# Antibody Fv variants against a WH1 domain-containing protein

Target, a WH1 domain-containing protein from Mesangiospermae: MPPPPPTNGGKLTPNLAMDAEGTRLLNLTVLQRLDPAVEDILITAAHVTLYDFNIDLNQWSRKDVEGSLFVVKRNTQPRFQFIVMNRRNTDNLVEDLLSDFEYELQPPYLLYRNAAQEVNGIWFYNQQDCDAVANLFGRILNAYARVPPKAKVPSTKRFFSPRLYMGVVLIDLC

Starting Fv, numbered sequentially along each chain: VH: EVQLQQSGPELEKPGASVKISCKASGYIFGVFNFNWVKQSNGKSLEWIGNIANANGKTSYNQKFKGRATLTVDKSSSTAYMQLKSLTSEDSAVYYCARDNGPNPALAYWGQGTTLTVSS VL: DIQMTQSPASLSASVGETVTITCRASKNIDDELAWYQQKQGKSPQLLVYNADNLAEGVPSRFSGSGSGTQFSLKINSLQPEDFGSYYCQHYYSYPYTFGGGTKLEIK

Co-folded model of the target and the binder:
């Protein structure tokens, strides 16, 4: 028998989908043991490293956080979080993706402001993961944002505050 | 999209001063440094210094200390470099550039500002 | 000040060739070195940071290597758009300094 072909020979899709789906389900089980409210993994980035910014010193420092990043949907509030399963110690990073979440794509970094109002940076070893996570953050935040211009809504209907309306609509966000 | 837009060309006499601006856009967090770079004769690059957008902290190349002054106006997203006591050796293209997050490499550059100092 | 010695100062090559540009630091700078490309009449553009990481959008025919005091930029299979000037720069300590540049010309 020649050397085994890569697992992705001509019929890649079934085996690759099973392997990737199996890995995703295993990771989901692990995350659910830590937080039973986790419902689904929306995206995985295999390897990231975290940095924080000290504004008074104008300095970036590497955080003791490195590992796989998961963006998750939860069955209670907050509905969306991202989690870094920390390989460096037992303290995982958990960040809420609320309507006021701020982020900025600066490849290969994704910058964000945490709940403590500190600016953090996420270094992605795989640039495609950085782009994919940033896109998903945008989609989650857009689900909180205003509905398209109200000019198409008859004047006899309730005047809609985008946030009040989005509160009802957020159930549809995957 | 990150952009750095510099002020236009300058023509000055020896002994004068000049102030070049650099307007930054396309960011949410102002946690980068503006760096200023001189290019002489279309070839030699020299780092003049930098200024922290977040807190205005400056660092200067000793060759330019005392003649170059770096400032930032956060409300207008604009950095400035003032160069005084001009000589013909100051004729060059001046760039502003900024770093990219935790890494100091100069990921984004302005279009350059040509300074001509002549009698 | 850390001096960056870049060689060669100029280099002629044909499309499809592979070229290597070198940069030596007068002191250890770990991996804190960047490479820039500057095309005629344009601003410099970042190619490589931390000695061997490609910047966003840079083609994979570019590669950086080295650490300590010896660094290289390699361009495989030269394309017409690769001709121009190349600069190394350290950011290990203040002041930051650049190499003298390498002009890469066709032929």
């Amino acid at each position: 028998m020649p050397p085994p072909p890569p697992t992705n020979g001509g019929k890649l899709t079934p085996n690759l989908a099973m392997d990737a789906e199996g890995t995703r389900l295993l990771n989901l089980t692990v995350l659910q043991r830590l937080d039973p409210a986790v419902e689904d993994i929306l995206i995985t980035a295999a390897h990231v490293t975290l940095y924080d910014f000290n504004i008074d010193l104008n300095q970036w420092s590497r955080k003791d956080v490195e590992g796989s990043l998961f963006v998750v949907k939860r069955n209670t509030q907050p509905r969306f979080q991202f989690i870094v399963m920390n390989r460096r110690n037992t303290d995982n990073l958990v960040e809420d993706l609320l309507s006021d979440f701020e982020y900025e794509l600066q490849p290969p970094y994704l910058l964000y402001r945490n709940a403590a109002q500190e600016v953090n940076g996420i270094w992605f070893y795989n640039q495609q993961d950085c782009d994919a996570v940033a896109n998903l953050f945008g989609r989650i935040l857009n689900a909180y944002a205003r509905v398209p211009p109200k000019a198409k809504v008859p004047s006899t209907k309730r005047f809609f505050s985008p946030r009040l309306y989005m509160g009802v609509v957020l159930i549809d966000l995957c | 999209e990150v952009q750095l837009q510099q002020s236009g060309p300058e023509l000055e006499k020896p002994g004068a001063s000049v102030k070049i601006s650099c307007k930054a856009s396309g960011y949410i967090f102002g946690v980068f440094n503006f760096n200023w770079v001189k290019q002489s004769n279309g070839k030699s690059l020299e780092w003049i210094g930098n200024i922290a957008n977040a807190n205005g902290k400056t660092s200067y190349n000793q060759k330019f200390k005392g003649r170059a002054t770096l400032t930032v106006d956060k409300s207008s997203s604009t950095a400035y470099m003032q160069l005084k006591s001009l000589t013909s050796e100051d004729s060059a293209v001046y760039y502003c550039a900024r770093d990219n997050g935790p890494n100091p490499a100069l990921a984004y550059w302005g279009q350059g500002t040509t300074l001509t100092v002549s009698s | 000040d850390i001096q960056m010695t870049q060689s060669p100062a100029s280099l002629s090559a044909s499309v499809g060739e592979t070229v290597t540009i070198t940069c030596r630091a007068s002191k250890n700078i770990d991996d804190e070195l960047a490479w820039y490309q500057q095309k005629q009449g344009k601003s410099p553009q970042l190619l490589v940071y931390n000695a061997d990481n490609l910047a966003e959008g840079v083609p994979s025919r570019f590669s950086g290597s080295g650490s300590g005091t010896q660094f290289s930029l390699k361009i495989n299979s030269l394309q017409p758009e690769d001709f121009g000037s190349y600069y190394c720069q350290h950011y290990y300590s203040y002041p930051y300094t650049f190499g003298g540049g390498t002009k890469l010309e066709i032929k």

All structures and binding outcomes here are computational predictions, and none has been measured.

## Heavy CDR-H1 and the target strands

The variant heavy I28→T + heavy F29→L + heavy N103→P is predicted to bind far more weakly than the starting design, which remains the current lead. In the lead, heavy I28 and F29 make backbone hydrogen bonds to target E104, and the F29 ring packs against target E102, Y103, E104, L111, Y112, R113 and V119. Heavy N103, in CDR-H3, rests on target Y109. The variant cannot be placed reliably, and no single edit can be blamed.

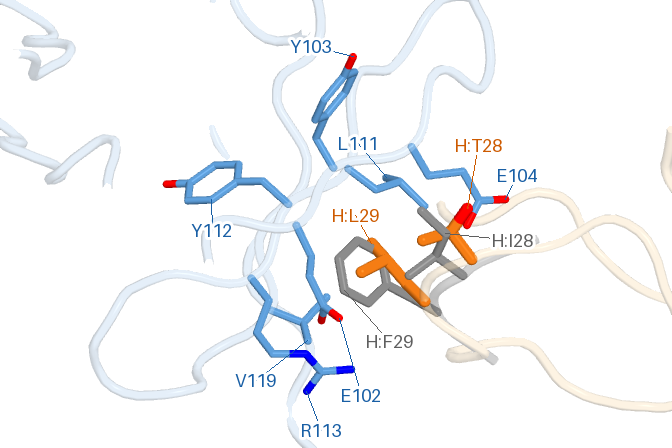
Heavy F29→L and I28→T beside target E102, Y103, E104, L111, Y112, R113 and V119, with old side chains gray, new ones orange and target residues blue. Throughout, dashed lines are the polar contacts of just the one model drawn; a bond that most other predictions lack is treated as absent in the text.

Heavy V31→W alone sharply decreases predicted affinity. The valine sits against target F53, W60 and V119, whereas the tryptophan variant has no dependable binding mode. This hydrophobic site probably lacks room for an indole ring.

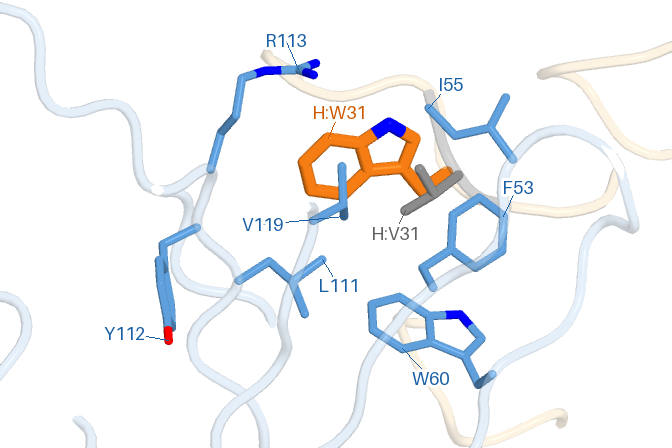
Heavy V31→W with target F53, I55, W60, L111, Y112, R113 and V119.

## The heavy loops and light CDR-L2 region

Heavy A54→T + heavy P102→I + light E56→M is expected to be a weaker binder. In CDR-H2, heavy T54 keeps alanine's packing on target F53 and I55 and adds a hydrogen bond to target N58. In CDR-L2, light M56 still touches target P107 and removes a negative charge near target D131. However, heavy I102 in CDR-H3 retains proline's contacts with target W60 and Y109 but not Y51, and heavy I28 stops packing on target E104. These losses may outweigh the gains.

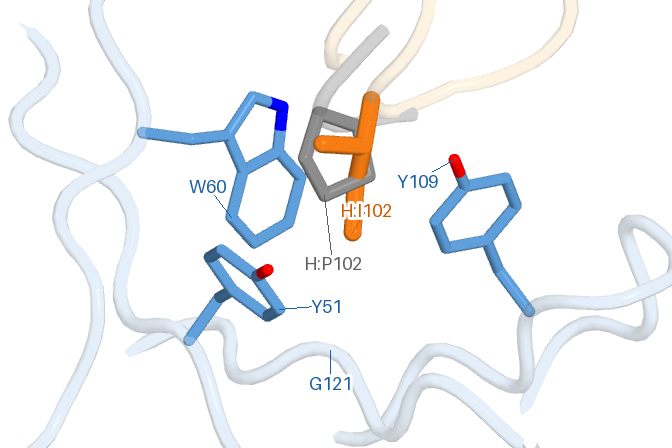
Heavy P102→I with target Y51, W60, Y109 and G121.

Heavy F29→D + light Y49→L is predicted to weaken binding greatly. The variant's placement is uncertain. Aspartate would replace the well-packed heavy F29 ring with a negative charge near target E102 and E104, a plausible penalty. The accompanying edit removes the light framework tyrosine that packs on target P108, so either could contribute.

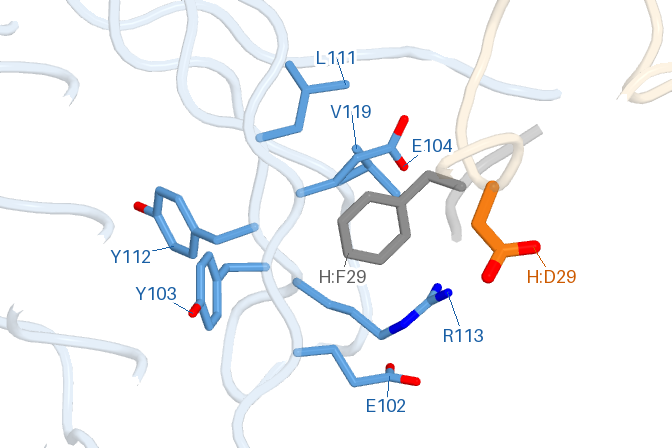
Heavy F29→D, laid onto the lead's pose, with target E102, Y103, E104, L111, Y112, R113 and V119.

With heavy N55→G + heavy R98→M, predicted affinity decreases steeply. Heavy N55, in CDR-H2, hydrogen bonds to the backbone of target I55 and D56, which a glycine has no side chain to reach. Heavy R98 only grazes target Q106, though it might help shape CDR-H3. No reliable complex emerges to distinguish these explanations.

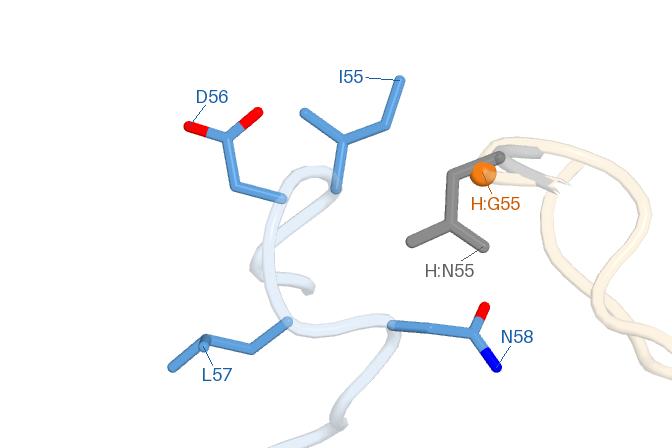
Heavy N55→G, laid onto the lead's pose, with target I55, D56, L57 and N58.

Heavy F29→L + heavy N100→E is expected to be a much weaker binder. Leucine offers less packing surface than heavy F29. In CDR-H3, glutamate removes the amide of heavy N100, which lies against target Q106 and hydrogen bonds to the backbone of target P107. A carboxylate cannot donate such a bond, but the variant's binding mode is too uncertain to confirm this cause.

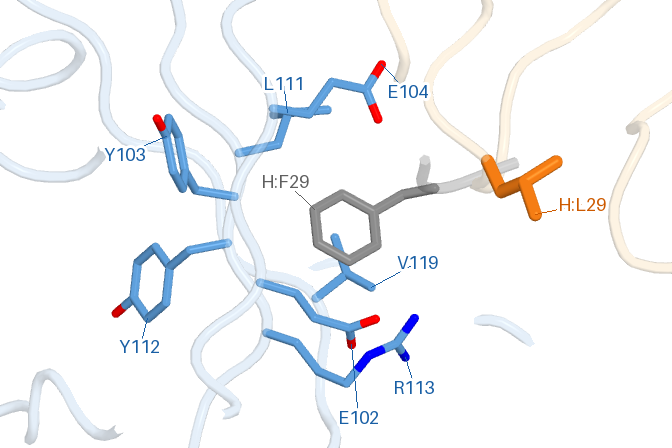
Heavy F29→L, laid onto the lead's pose, with target E102, Y103, E104, L111, Y112, R113 and V119.

## Heavy CDR-H3, CDR-H1 and the aromatic surface

Heavy N100→F is predicted to bind more tightly and becomes the current lead. The phenylalanine gives up asparagine's contacts with target Q106 and P107 and packs on target P108 and Y109 instead. Proline and tyrosine rings are good partners for an aromatic side chain, which probably repays the lost hydrogen bond. Elsewhere, heavy V31 gains a backbone hydrogen bond to target W60, heavy P102 reaches target L111, and light Y49 hydrogen bonds to target W123.

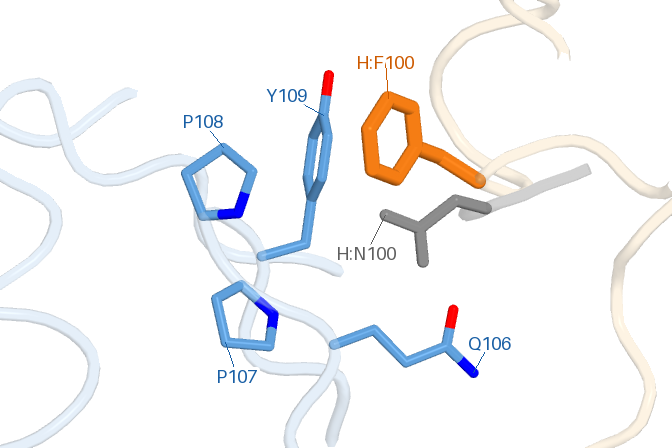
Heavy N100→F with target Q106, P107, P108 and Y109.

Heavy Y27→N + heavy N33→Q + heavy P102→A is predicted to bind far more weakly than this lead. Heavy position 27 makes only marginal contact before and after, while heavy Q33 loses asparagine's hydrogen bond to target N58. Heavy A102 keeps target Y109 but abandons target Y51, W60 and L111. The binder shifts, pulling heavy V31 off target V119 and heavy F100 off target P108. New backbone hydrogen bonds to target Q106 and a salt bridge between heavy R98 and target E104 apparently cannot replace that packing.

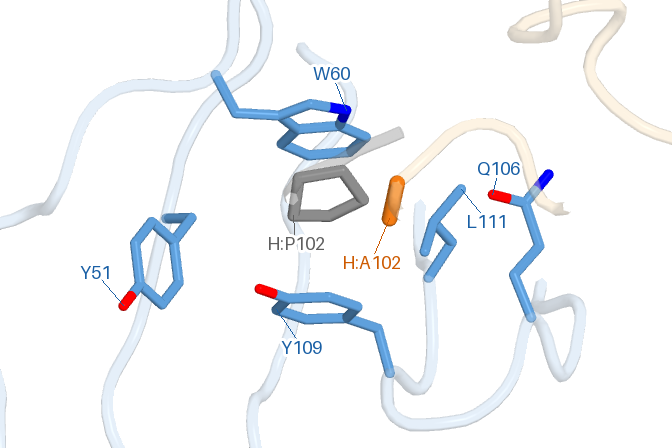
Heavy P102→A with target Y51, W60, Q106, Y109 and L111.

Heavy V31→S causes a large decrease in predicted affinity. Serine preserves the contacts with target F53 and W60, including the backbone hydrogen bond, but no longer reaches target V119. Heavy N55 also loses its bond to the target D56 backbone. Together with the tryptophan result, this suggests a site that needs a compact nonpolar side chain.

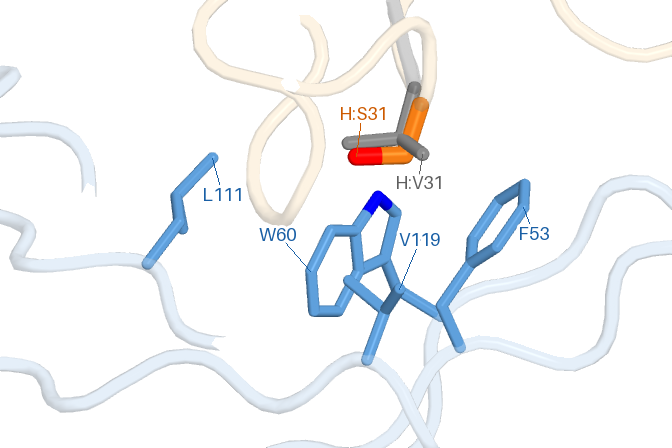
Heavy V31→S with target F53, W60, L111 and V119.

Heavy G26→R + heavy G101→S is predicted to weaken binding. Neither residue at heavy position 26, in CDR-H1, makes lasting contact. Heavy S101 packs on target W60 but loses glycine's backbone hydrogen bond to it. Heavy V31 loses its own bond to that tryptophan, and heavy P102 leaves target L111. A side chain at heavy position 101 may keep CDR-H3 from settling closely.

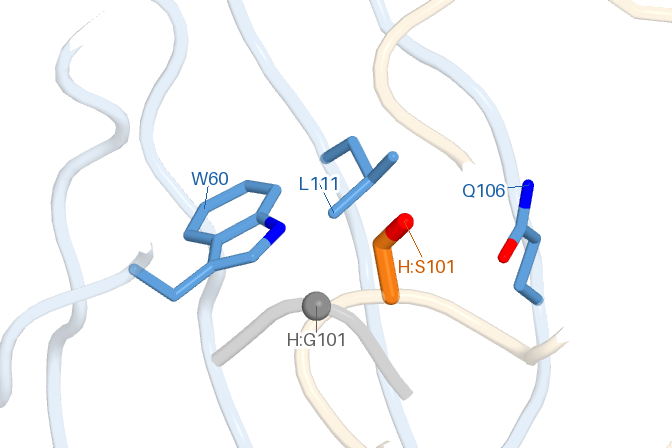
Heavy G101→S with target W60, Q106 and L111.

Heavy A54→V + heavy F100→A + heavy P102→Y is expected to be a far weaker binder. The edits enlarge the residue beside target F53, remove the ring on target P108 and Y109, and replace the proline nestled among target Y51, W60, Y109 and L111. Lost packing and crowding in CDR-H3 are both plausible, but the variant has no trustworthy placement to show them.

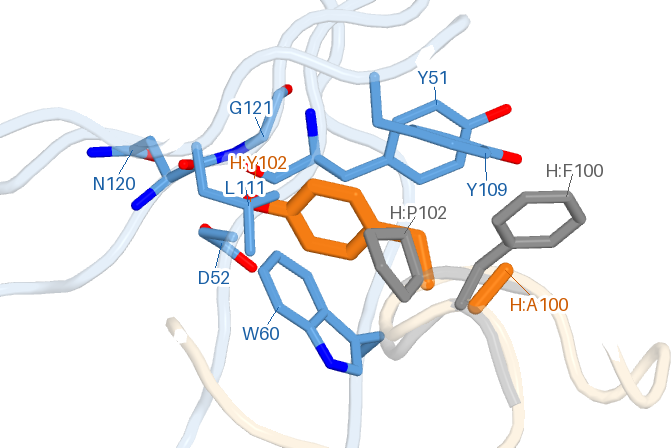
Heavy P102→Y and F100→A, laid onto the lead's pose, with target Y51, D52, W60, Y109, L111, N120 and G121.

## The light-chain edge and the heavy-chain rim

For heavy Y27→K + heavy G101→R + light Y49→F, predicted affinity decreases substantially. Heavy K27 packs on target E104, which tyrosine only brushed. Heavy R101, like serine before it, trades the backbone hydrogen bond to target W60 for packing. Light F49 contacts target P108 and W123 but lacks the hydroxyl to hydrogen bond with the latter. Heavy I28 and F29 lose their backbone bonds to target E104, and heavy V31 its bond to target W60, suggesting that CDR-H1 is displaced.

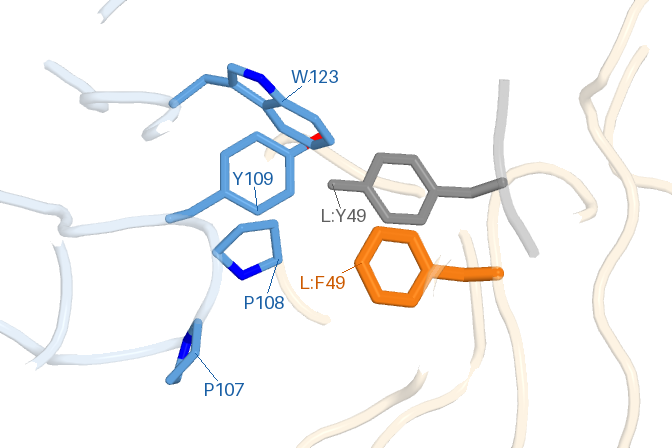
Light Y49→F with target P107, P108, Y109 and W123.

Light Y49→E on its own is predicted to bind more weakly. Tyrosine packs on target P108 and hydrogen bonds to target W123, while glutamate holds no persistent contact. The shorter, charged side chain seems poorly suited to these rings.

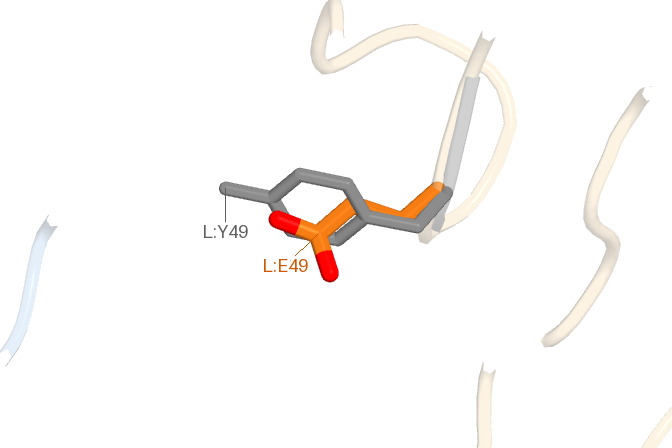
Light Y49→E, with the lead laid onto the variant's pose and no target residue close enough to be drawn.

Heavy F29→L + heavy A54→S is expected to be a weaker binder. Heavy L29 keeps the backbone hydrogen bond and packs on target E104, L111, Y112 and R113, but misses target E102, Y103 and V119, so it appears to underfill the site. Heavy S54 exchanges packing on target F53 for a hydrogen bond to target N58. Heavy Y108 gains packing on target Q106, while heavy N55 loses its bond to target D56.

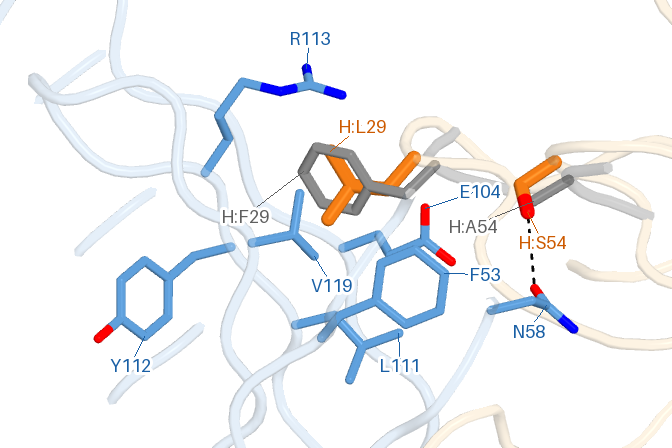
Heavy F29→L and A54→S with target F53, N58, E104, L111, Y112, R113 and V119.

Heavy A54→V + light E56→T is predicted to strengthen binding and becomes the current lead, retaining heavy F100. Heavy V54 extends alanine's packing on target F53 to target I55 and N58. Light T56 keeps contact with target P107 and Q127, adds hydrogen bonds to the P107 backbone and to Q127, and removes the like charge near target D131. Heavy G101 gains a backbone bond to target Q106, although heavy V31 loses its bond to target W60 and heavy P102 leaves target L111. Either edit may drive the gain, and the earlier loss with heavy V54 probably arose from the accompanying CDR-H3 edits.

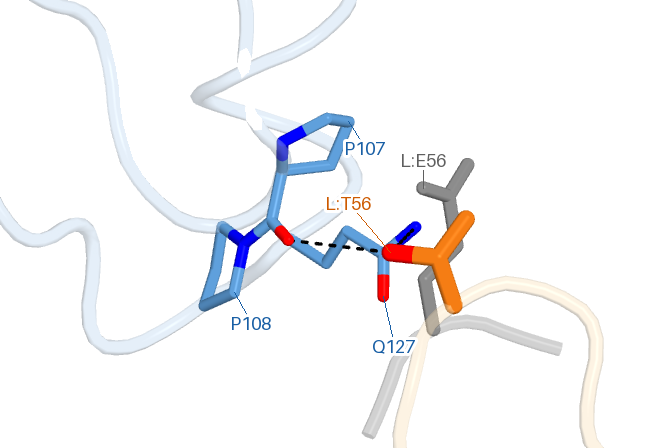
Light E56→T with target P107, P108 and Q127.

Heavy G26→M + heavy N33→K + light N53→Y increases predicted affinity and becomes the current lead. Heavy M26 forms a backbone hydrogen bond to target Q106, where glycine had no stable contact, while heavy K33 gives up the bond to target N58. In CDR-L2, light Y53 packs on target W123 and Y125, whereas asparagine only skimmed W123. The contacts of heavy V31 with target W60 and heavy P102 with target L111 are restored. Heavy Y108 bonds to target Q106 as heavy R98 and G101 cease to, and heavy V54 leaves target N58. Added aromatic packing is a plausible source of the gain, but no edit is isolated.

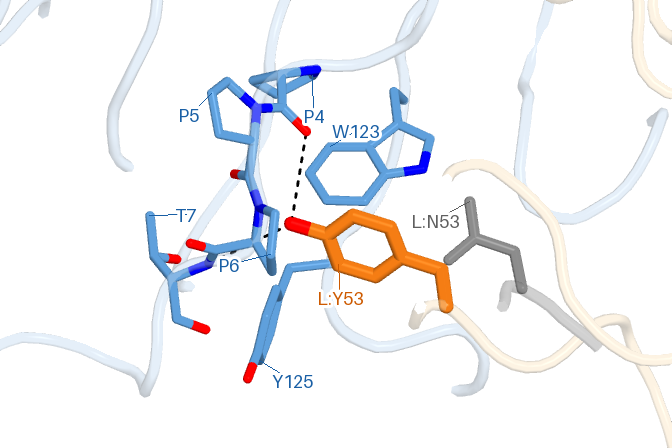
Light N53→Y with target P4, P5, P6, T7, W123 and Y125.

## The whole interface

The best design carries heavy G26→M + N33→K + A54→V + N100→F and light N53→Y + E56→T. Its interface is modelled with confidence, and it is predicted to bind far more tightly than the start.

Final sequence: VH: EVQLQQSGPELEKPGASVKISCKASMYIFGVFKFNWVKQSNGKSLEWIGNIANVNGKTSYNQKFKGRATLTVDKSSSTAYMQLKSLTSEDSAVYYCARDFGPNPALAYWGQGTTLTVSS VL: DIQMTQSPASLSASVGETVTITCRASKNIDDELAWYQQKQGKSPQLLVYNADYLATGVPSRFSGSGSGTQFSLKINSLQPEDFGSYYCQHYYSYPYTFGGGTKLEIK

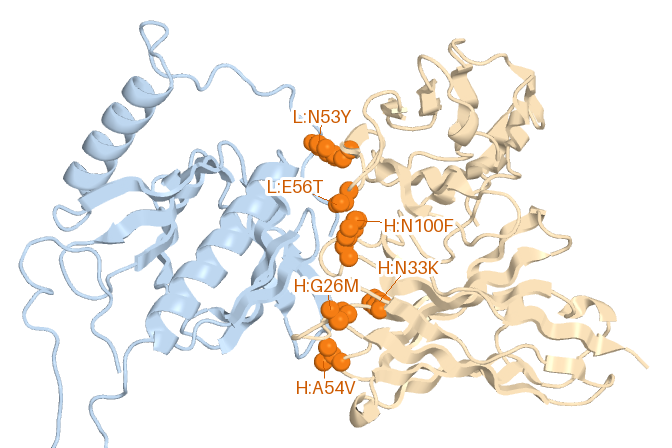
The final complex, with the target pale blue, the binder pale orange and side chains that differ from the start shown as orange spheres.

The predictions favor closely fitted nonpolar side chains on the target's strands: phenylalanine at heavy 29 over target E102 to E104 and L111 to R113, valine at heavy 31 against target F53, W60 and V119, and an aromatic ring at heavy 100 on target P108 and Y109. They also favor keeping heavy G101 and P102 beside target W60, and the CDR-H1 backbone bonds to target E104. At the edges, they favor light Y49 on target P108 and W123 and, on evidence from combined edits only, light Y53 on target W123 and Y125, a small neutral polar residue at light 56 near target Q127, and valine at heavy 54 on target F53.

The clearest changes to avoid are a bulky or small polar residue at heavy 31 and an acidic one at light 49. Every variant replacing heavy F29, G101 or P102 is also predicted to bind more weakly, although each carries other edits.